# Side-chain replacements in a nanobody against a Larkinella YCII-related protein

The starting design was a 119-residue nanobody (VHH), modelled against a YCII-related domain-containing protein from Larkinella. The target sequence may represent just one domain of that protein.

Target sequence: MPTDFLVLFREPDGRTEPHDPVFAQQHQQHWQEWFSKYGQLGKLAGGQALTLEGRVLRRAEEPAEPGPHRVGTEIVGGYLLLKATDLEEATAIIRECPIFEAGGYAEIRPVMSRGNQ

Starting nanobody: QVQLQESGGGLVQAGGSLRLSCAASGSTSNIVAMGWYRQAPGKLRELVAAISDGGSTKYADSVKGRFTISRDNAKNTVYLQMNSLKAEDTAVYYCNAKARQWLYYVDYWGQGTQVTVSS

Predicted starting complex, target first:
């Protein structure tokens, strides 16, 4: 049975910087190809990019800090739910994705399922 | 989808000034940068000026000190103030908006506005 994997796409905070339009077009094309390939193979179960607005709550009784949460300049920019037989396959699928072209990277975590089925 | 409408082009004598405007409409919430490119006959389209959502600006060396880009975020409009115009500034000027989709950027382009600098 396929297992669910959460993929966190982590990015330097470069969303505010201009990008070369030729690079941007090629990068978009590479994402479209990757989505098409793995969508047709049934490996993509959902995912969204996140906005730059957010809140960080560190204690329930304290005011929220404006977010997103940052580690240095790095943020979580989006997530994906991936279907794979194991972590090795999930890693191989993500190794092909374009996140690395723009200085981002991916964290791949198996999702704990109810009953470990 | 983002639509961009330029205005303010025209014929001007060398040493003169023009102010270009570009208004963005449609799905504008994800625009992260706007700017101006230009293309003269027989040349490649080149960046003139850009301004990011955070206010950072970038200029081509050939226009630095003469052109100023500014942005009205409430109206999704950018302006290019062009001073001390030279014949070599003659080109079609295109507005550009860069929008975030998924984890990549999409460029939108205006139709272009002609700027002609006569000597």
């Amino acid at each position: 049975m396929p297992t669910d994997f959460l993929v966190l796409f982590r990015e330097p905070d470069g969303r505010t910087e201009p990008h070369d339009p030729v690079f941007a077009q090629q990068h978009q094309q590479h994402w479209q190809e990757w989505f098409s390939k793995y969508g047709q193979l049934g490996k993509l179960a959902g995912g969204q990019a996140l906005t730059l607005e957010g809140r960080v709550l560190r204690r329930a009784e304290e005011p929220a800090e404006p977010g997103p949460h940052r580690v240095g300049t790095e943020i979580v920019g989006g997530y994906l739910l991936l279907k794979a037989t194991d972590l090795e396959e999930a890693t191989a699928i993500i190794r092909e994705c374009p996140i690395f072209e723009a200085g981002g990277y991916a964290e791949i975590r198996p999702v704990m399922s109810r009953g470990n089925q | 989808q983002v639509q961009l409408q330029e205005s303010g082009g025209g014929l001007v004598q060398a040493g003169g000034s023009l102010r270009l405007s570009c208004a963005a409409s449609g799905s504008t919430s994800n625009i992260v940068a706007m700017g101006w490119y230009r293309q003269a006959p027989g040349k490649l389209r080149e960046l003139v000026a850009a301004i990011s959502d955070g206010g950072s600006t970038k200029y081509a060396d050939s226009v630095k000190g003469r052109f100023t880009i500014s942005r009205d975020n409430a109206k999704n409009t950018v302006y290019l103030q062009m001073n001390s115009l030279k014949a070599e500034d003659t080109a079609v000027y295109y507005c550009n908006a860069k929008a975030r989709q998924w984890l990549y950027y999409v460029d939108y382009w205006g139709q272009g506005t002609q700027v002609t600098v006569s000597s």

The nanobody sat on the target through its third binding loop, CDR3. Its Trp102 and Leu103 lay in a largely hydrophobic patch built around target Phe9, Trp31 and Ala49, while its Tyr104 rested against a helix. Binder Arg100 formed a salt bridge with target Glu11, and binder Lys98 and Tyr105 reached the target loop carrying Arg15 and His19. Numbering runs sequentially along each chain and follows no antibody scheme.

All structures and binding effects described here were computed, not measured. Each step altered the reference, meaning the best design up to that point, and was compared with it.

## Step 1: Tyr105Leu and Asp107Thr

Replacing Tyr105 with leucine and Asp107 with threonine, both in CDR3, made predicted binding much weaker. Tyr105 had lain against target Arg15 and His19, whereas Asp107 had no consistent partner. The variant could not be placed reliably. Losing the aromatic ring was a plausible cause, but the two effects could not be separated.

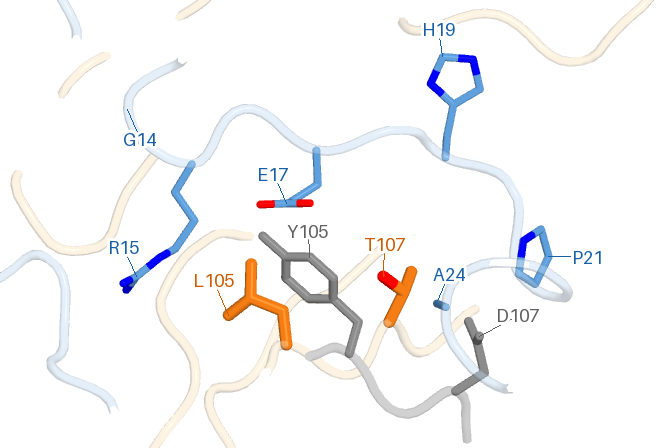
Tyr105Leu and Asp107Thr near target Arg15 and His19, with old side chains gray, new ones orange and target residues blue. These views use one predicted model apiece and draw its polar contacts as dashes; the text counts only contacts that most of the models share.

## Step 2: Lys98Ser and Tyr104Asn

The CDR3 pair Lys98Ser and Tyr104Asn ranked lower than the reference. Lys98 had touched target His19, and Tyr104 had covered helix residues His27, Gln28 and Trp31. Short polar side chains probably offered too little surface for these contacts, although no dependable pose emerged to show which loss mattered.

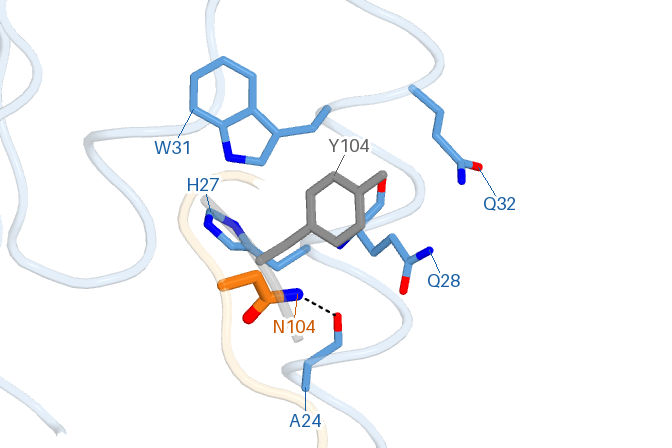
Tyr104Asn beside target His27, Gln28 and Trp31.

## Step 3: Leu103Lys

Leu103Lys, in the middle of CDR3, was predicted to be very harmful. The leucine had nestled among target Phe9, Trp31, Ala49, Gly77 and Ile99. Burying a charge in such nonpolar surroundings is costly, which may explain why the variant found no convincing position.

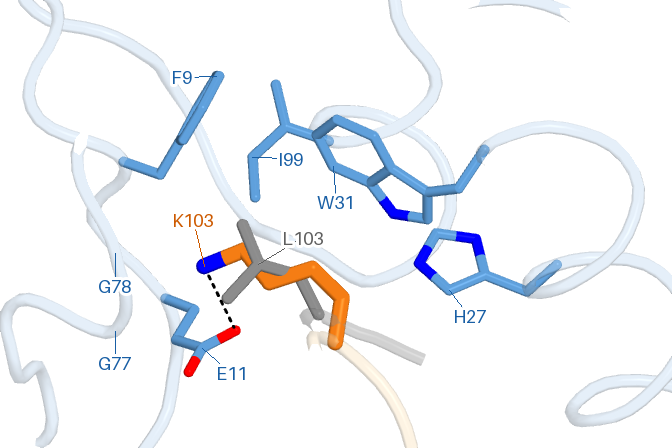
Leu103Lys among target Phe9, Trp31 and Ile99.

## Step 4: Leu103Val

Leu103Val also scored far below the reference, and its placement was uncertain. Valine is hydrophobic, but it is shorter than leucine and branches closer to the backbone. Nonpolar character alone was evidently not enough for the pocket beside target Phe9 and Trp31.

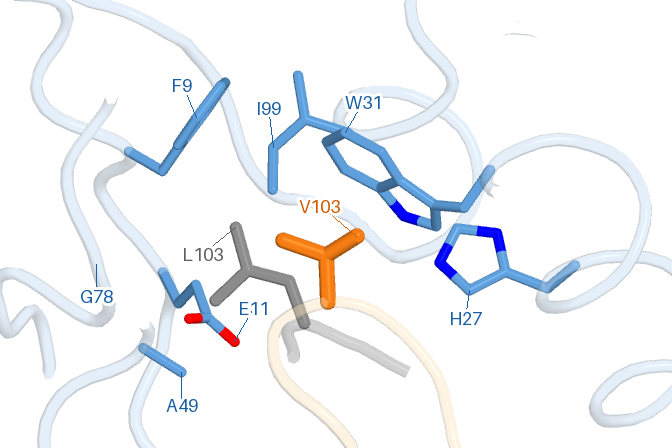
Leu103Val near target Phe9, Trp31 and Ala49, with the variant laid onto the reference pose.

## Step 5: Lys98Asn and Leu103Ile

Together, Lys98Asn and Leu103Ile were expected to reduce affinity sharply. Asparagine shortened the side chain that had reached target His19, while isoleucine kept leucine's volume in the pocket but moved its branch. With no trustworthy pose, either could have been responsible. The starting design remained the reference.

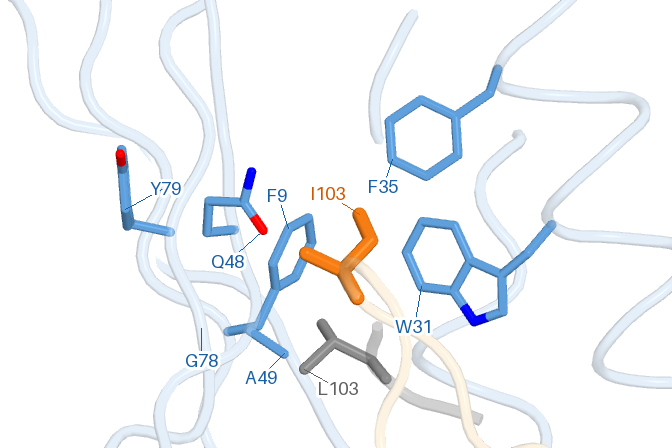
Leu103Ile near target Phe9, Trp31 and Ala49.

## Step 6: Lys58Arg

Lys58Arg, in CDR2, was predicted to be helpful. The lysine had made no lasting contact, but the arginine formed a salt bridge with Glu17 in the target loop. Since the charge was unchanged, the gain probably came from arginine's reach and its broad, hydrogen-bonding guanidinium group. This design became the reference.

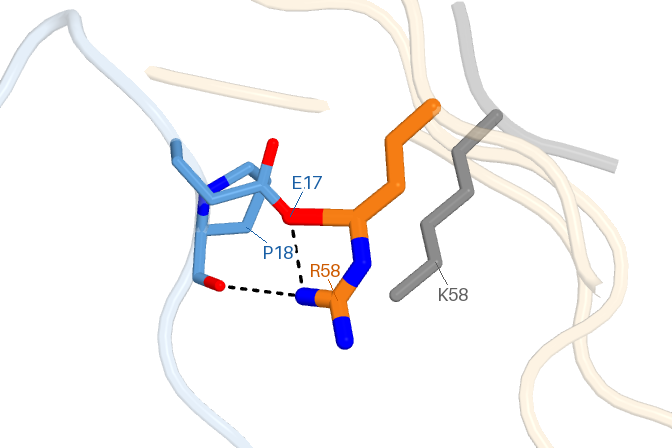
Lys58Arg beside target Glu17 and Pro18.

## Step 7: Val32Met and Tyr104Asn

Combining Val32Met in CDR1 with Tyr104Asn in CDR3 gave far weaker predicted binding. Val32 had fitted against target Arg15 and Leu52, and Tyr104 now lay on Gln28 and Trp31. The complex could not be modelled with confidence. Tyr104Asn had now appeared in two lower-ranking pairs, which cast suspicion on it without clearing the longer methionine.

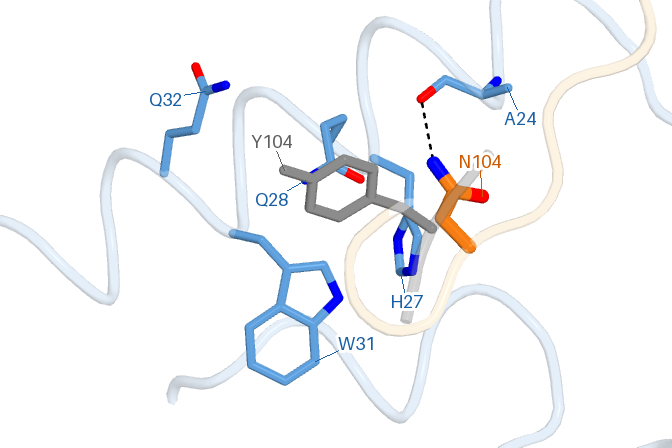
Tyr104Asn next to target Gln28 and Trp31.

## Step 8: Asp107Met

Asp107Met, late in CDR3, was predicted to be harmless, ranking about level with the reference. Unlike the aspartate, methionine settled against target His19. New hydrogen bonds also reached the target backbone, from binder Tyr37 to His19 and from binder Lys98 to Gly14 and Arg15. These extra contacts brought no clear gain, and the replacement was not kept.

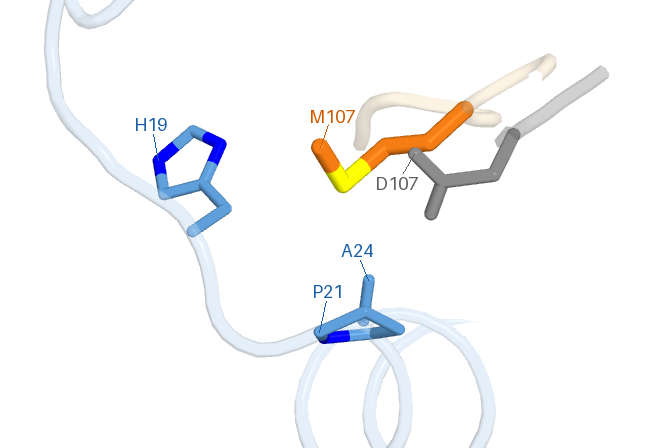
Asp107Met near target His19, Pro21 and Ala24.

## Step 9: Ala50Leu and Asp107Arg

The design carrying Ala50Leu in CDR2 and Asp107Arg in CDR3 scored below the reference. Neither original residue had a steady partner. Leu50 now touched target Thr16, and Arg107 lay against His19 and hydrogen-bonded to its backbone. Binder Lys98 lost its His19 contact but bonded to the Gly14 backbone. The contacts did not readily explain the decline.

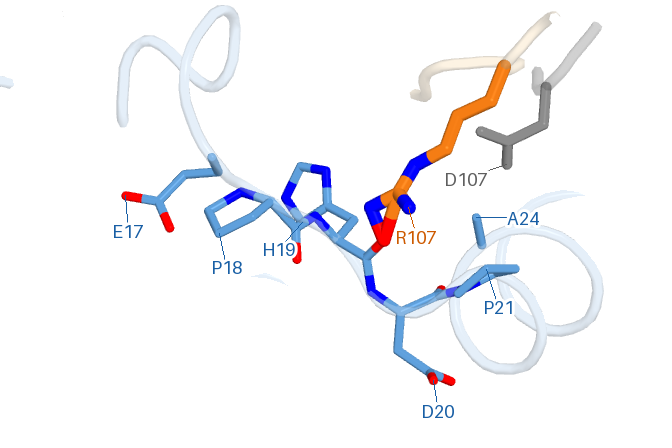
Asp107Arg alongside target Pro18, His19 and Asp20.

## Step 10: Tyr104Ile and Tyr105Ser

Tyr104Ile with Tyr105Ser ranked far lower. These neighboring CDR3 tyrosines had covered target Gln28 and Trp31 on one side and Gly14 and His19 on the other. Removing both flat rings probably took away too much packing surface, and no reliable binding arrangement remained.

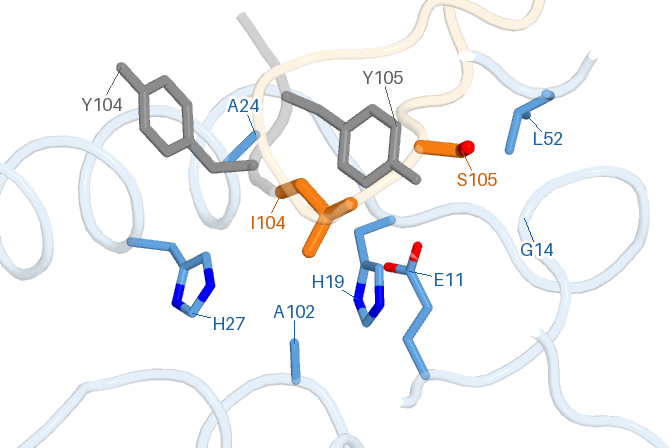
Tyr104Ile and Tyr105Ser near target Gly14, His19 and His27.

## Step 11: Asp53Ala

Asp53Ala, in CDR2, left predicted binding essentially unchanged. The aspartate had brushed target Arg15, while alanine made no regular contact. That interaction apparently contributed little in this design, despite the opposite charges. The reference kept Asp53.

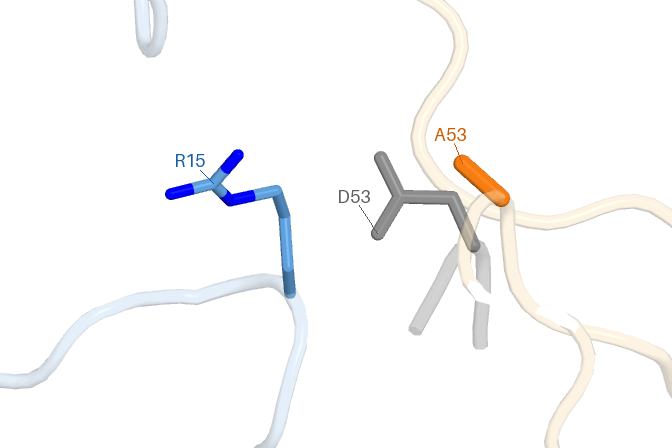
Asp53Ala beside target Arg15.

## Step 12: Leu103Ile

On its own, Leu103Ile was expected to reduce affinity greatly. Leucine had fitted against target Phe9, Trp31, Ala49 and Gly77, yet its isomer yielded no credible pose. With size and hydrophobicity nearly identical, the result pointed to shape. Isoleucine, like valine, branches at the beta carbon, which may suit neither the pocket nor the conformation of CDR3.

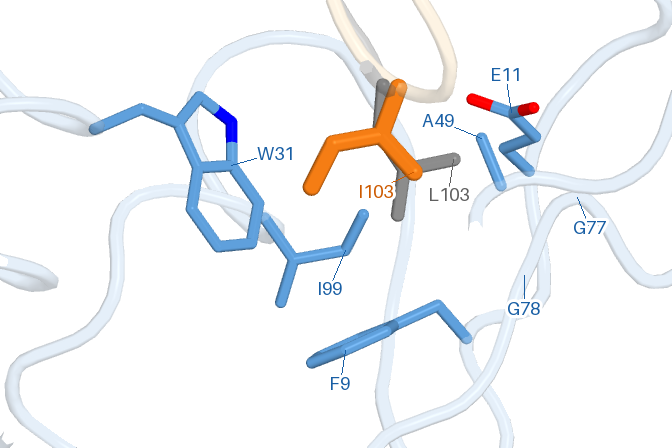
Leu103Ile among target Phe9, Trp31 and Gly77, with the variant laid onto the reference pose.

## Step 13: Leu103Phe and Tyr104Phe

Predicted binding was much weaker with Leu103Phe and Tyr104Phe, and the pose was unresolved. One replacement enlarged the pocket residue beside target Phe9, and the other removed a hydroxyl from the ring lying on Gln28 and Trp31. Crowding at binder position 103 would fit the earlier results, though the hydroxyl could also have mattered.

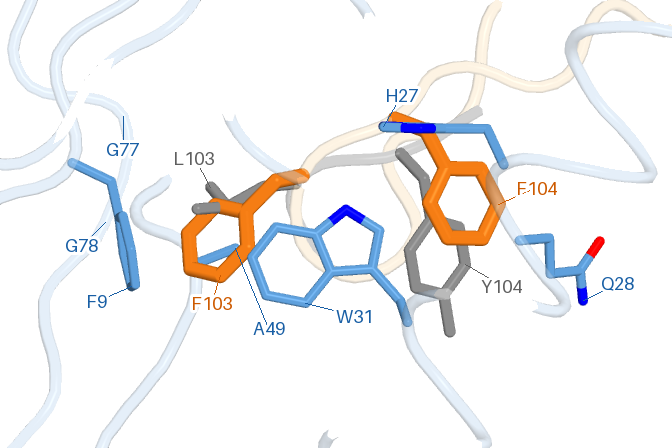
Leu103Phe and Tyr104Phe near target Phe9, Gln28 and Trp31.

## Step 14: Arg100His

Arg100His, in CDR3, was predicted to be severely harmful. Besides pairing with target Glu11, the arginine had hydrogen-bonded to the backbones of Leu50 and Gly77 and leaned on Leu52. Histidine is shorter and mostly neutral, so it probably could not sustain this network. The variant had no well-defined position on the target.

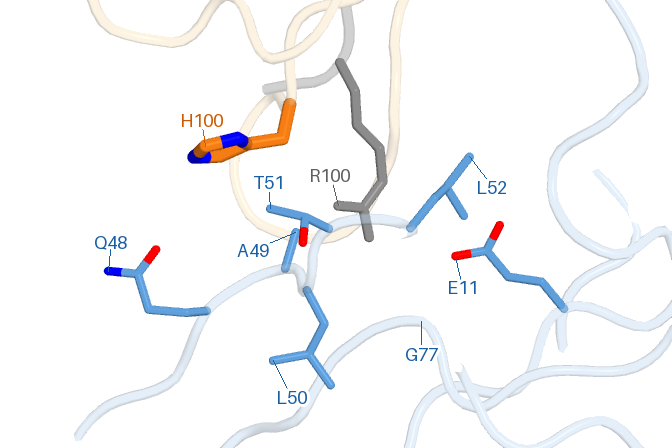
Arg100His near target Glu11, Leu50, Leu52 and Gly77.

## Step 15: Gly54Asp and Ser56Arg

The CDR2 pair Gly54Asp and Ser56Arg scored above the reference. Where glycine and serine had lacked steady contacts, Asp54 formed salt bridges with target Arg15 and Arg70, and Arg56 formed one with Asp13. Each also sat near the other's partners, which shared its charge, but attraction seemed to prevail.

Elsewhere, binder Arg58 gained a hydrogen bond to the target Thr16 backbone and binder Lys98 one to His19, while binder Arg100 lost its bond to Gly77. Neither replacement could be credited alone, and both entered the new reference.

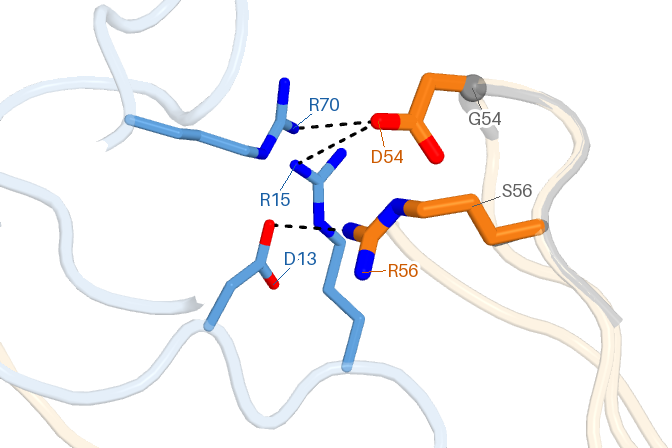
Gly54Asp and Ser56Arg near target Asp13, Arg15 and Arg70, with the old binder laid onto the new pose.

## Step 16: Tyr105Trp

Tyr105Trp ranked lower. Tryptophan preserved the packing against target Gly14 and Arg15 and reached Leu52, but lost the tyrosine's hydrogen bond to the Gly14 backbone. Binder Arg100 also lost contact with Leu52, and binder Arg58 its bond to Thr16. The larger ring may have displaced useful interactions, and it was not retained.

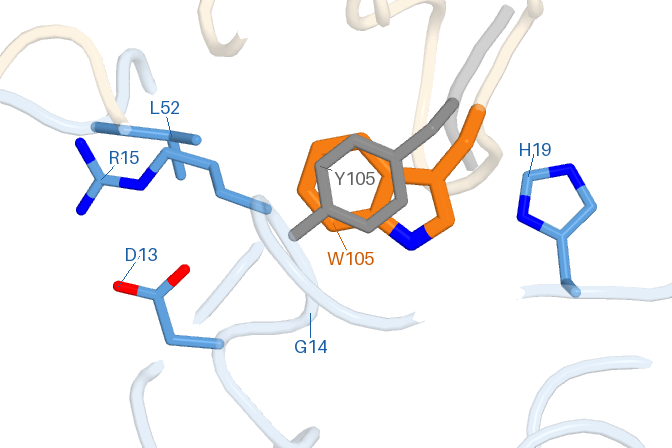
Tyr105Trp near target Gly14, Arg15 and Leu52.

## Step 17: Asp107Tyr

Asp107Tyr was expected to enhance affinity. Asp107 had by now acquired a hydrogen bond to target His19, and tyrosine exchanged it for packing. Framework Tyr37 of the binder also met His19 and bonded to its backbone. Binder Lys98 switched its hydrogen bond from His19 to the Gly14 backbone, while binder Tyr105 lost its Gly14 bond and its Arg15 contact.

Methionine and arginine had also reached His19 without a gain, so a flat ring may suit the histidine better, although those variants had different backgrounds. The tyrosine was kept.

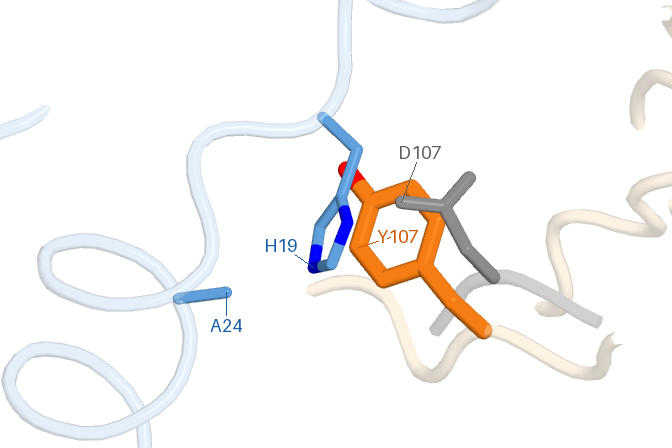
Asp107Tyr beside target His19 and Ala24.

## The final design

The best design overall carried Gly54Asp, Ser56Arg, Lys58Arg and Asp107Tyr. It ranked far higher than the start, and its predicted interface was moderately confident.

Final nanobody: QVQLQESGGGLVQAGGSLRLSCAASGSTSNIVAMGWYRQAPGKLRELVAAISDDGRTRYADSVKGRFTISRDNAKNTVYLQMNSLKAEDTAVYYCNAKARQWLYYVYYWGQGTQVTVSS

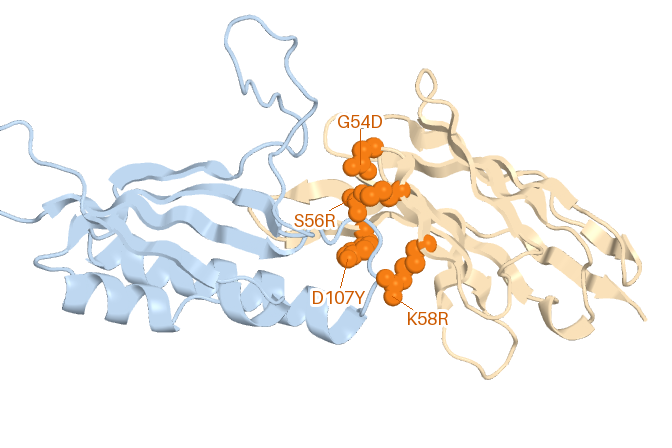
The whole final complex, with the target pale blue, the binder pale orange and side chains that differ from the start as orange spheres.

## What this target wants from a binder

The predictions favored preserving the CDR3 core: leucine at binder position 103 for the pocket beside target Phe9 and Trp31, and arginine at 100 for target Glu11 and the nearby backbone. Binder Trp102 shared the hydrophobic patch but was never varied. Tyrosine was preferred at 105 and apparently at 104, although 104, like Lys98 and Val32, was only changed in pairs.

The predicted gains came around the target loop from Asp13 to His19. They favored binder Arg58 facing Glu17, the binder Asp54 and Arg56 pair facing Arg15, Arg70 and Asp13, and binder Tyr107 against His19.

The predictions argued against charged or beta-branched residues at binder position 103, histidine at 100, tryptophan at 105 and removal of the rings at 104 and 105. They favored matching shape and charge over simply adding contacts.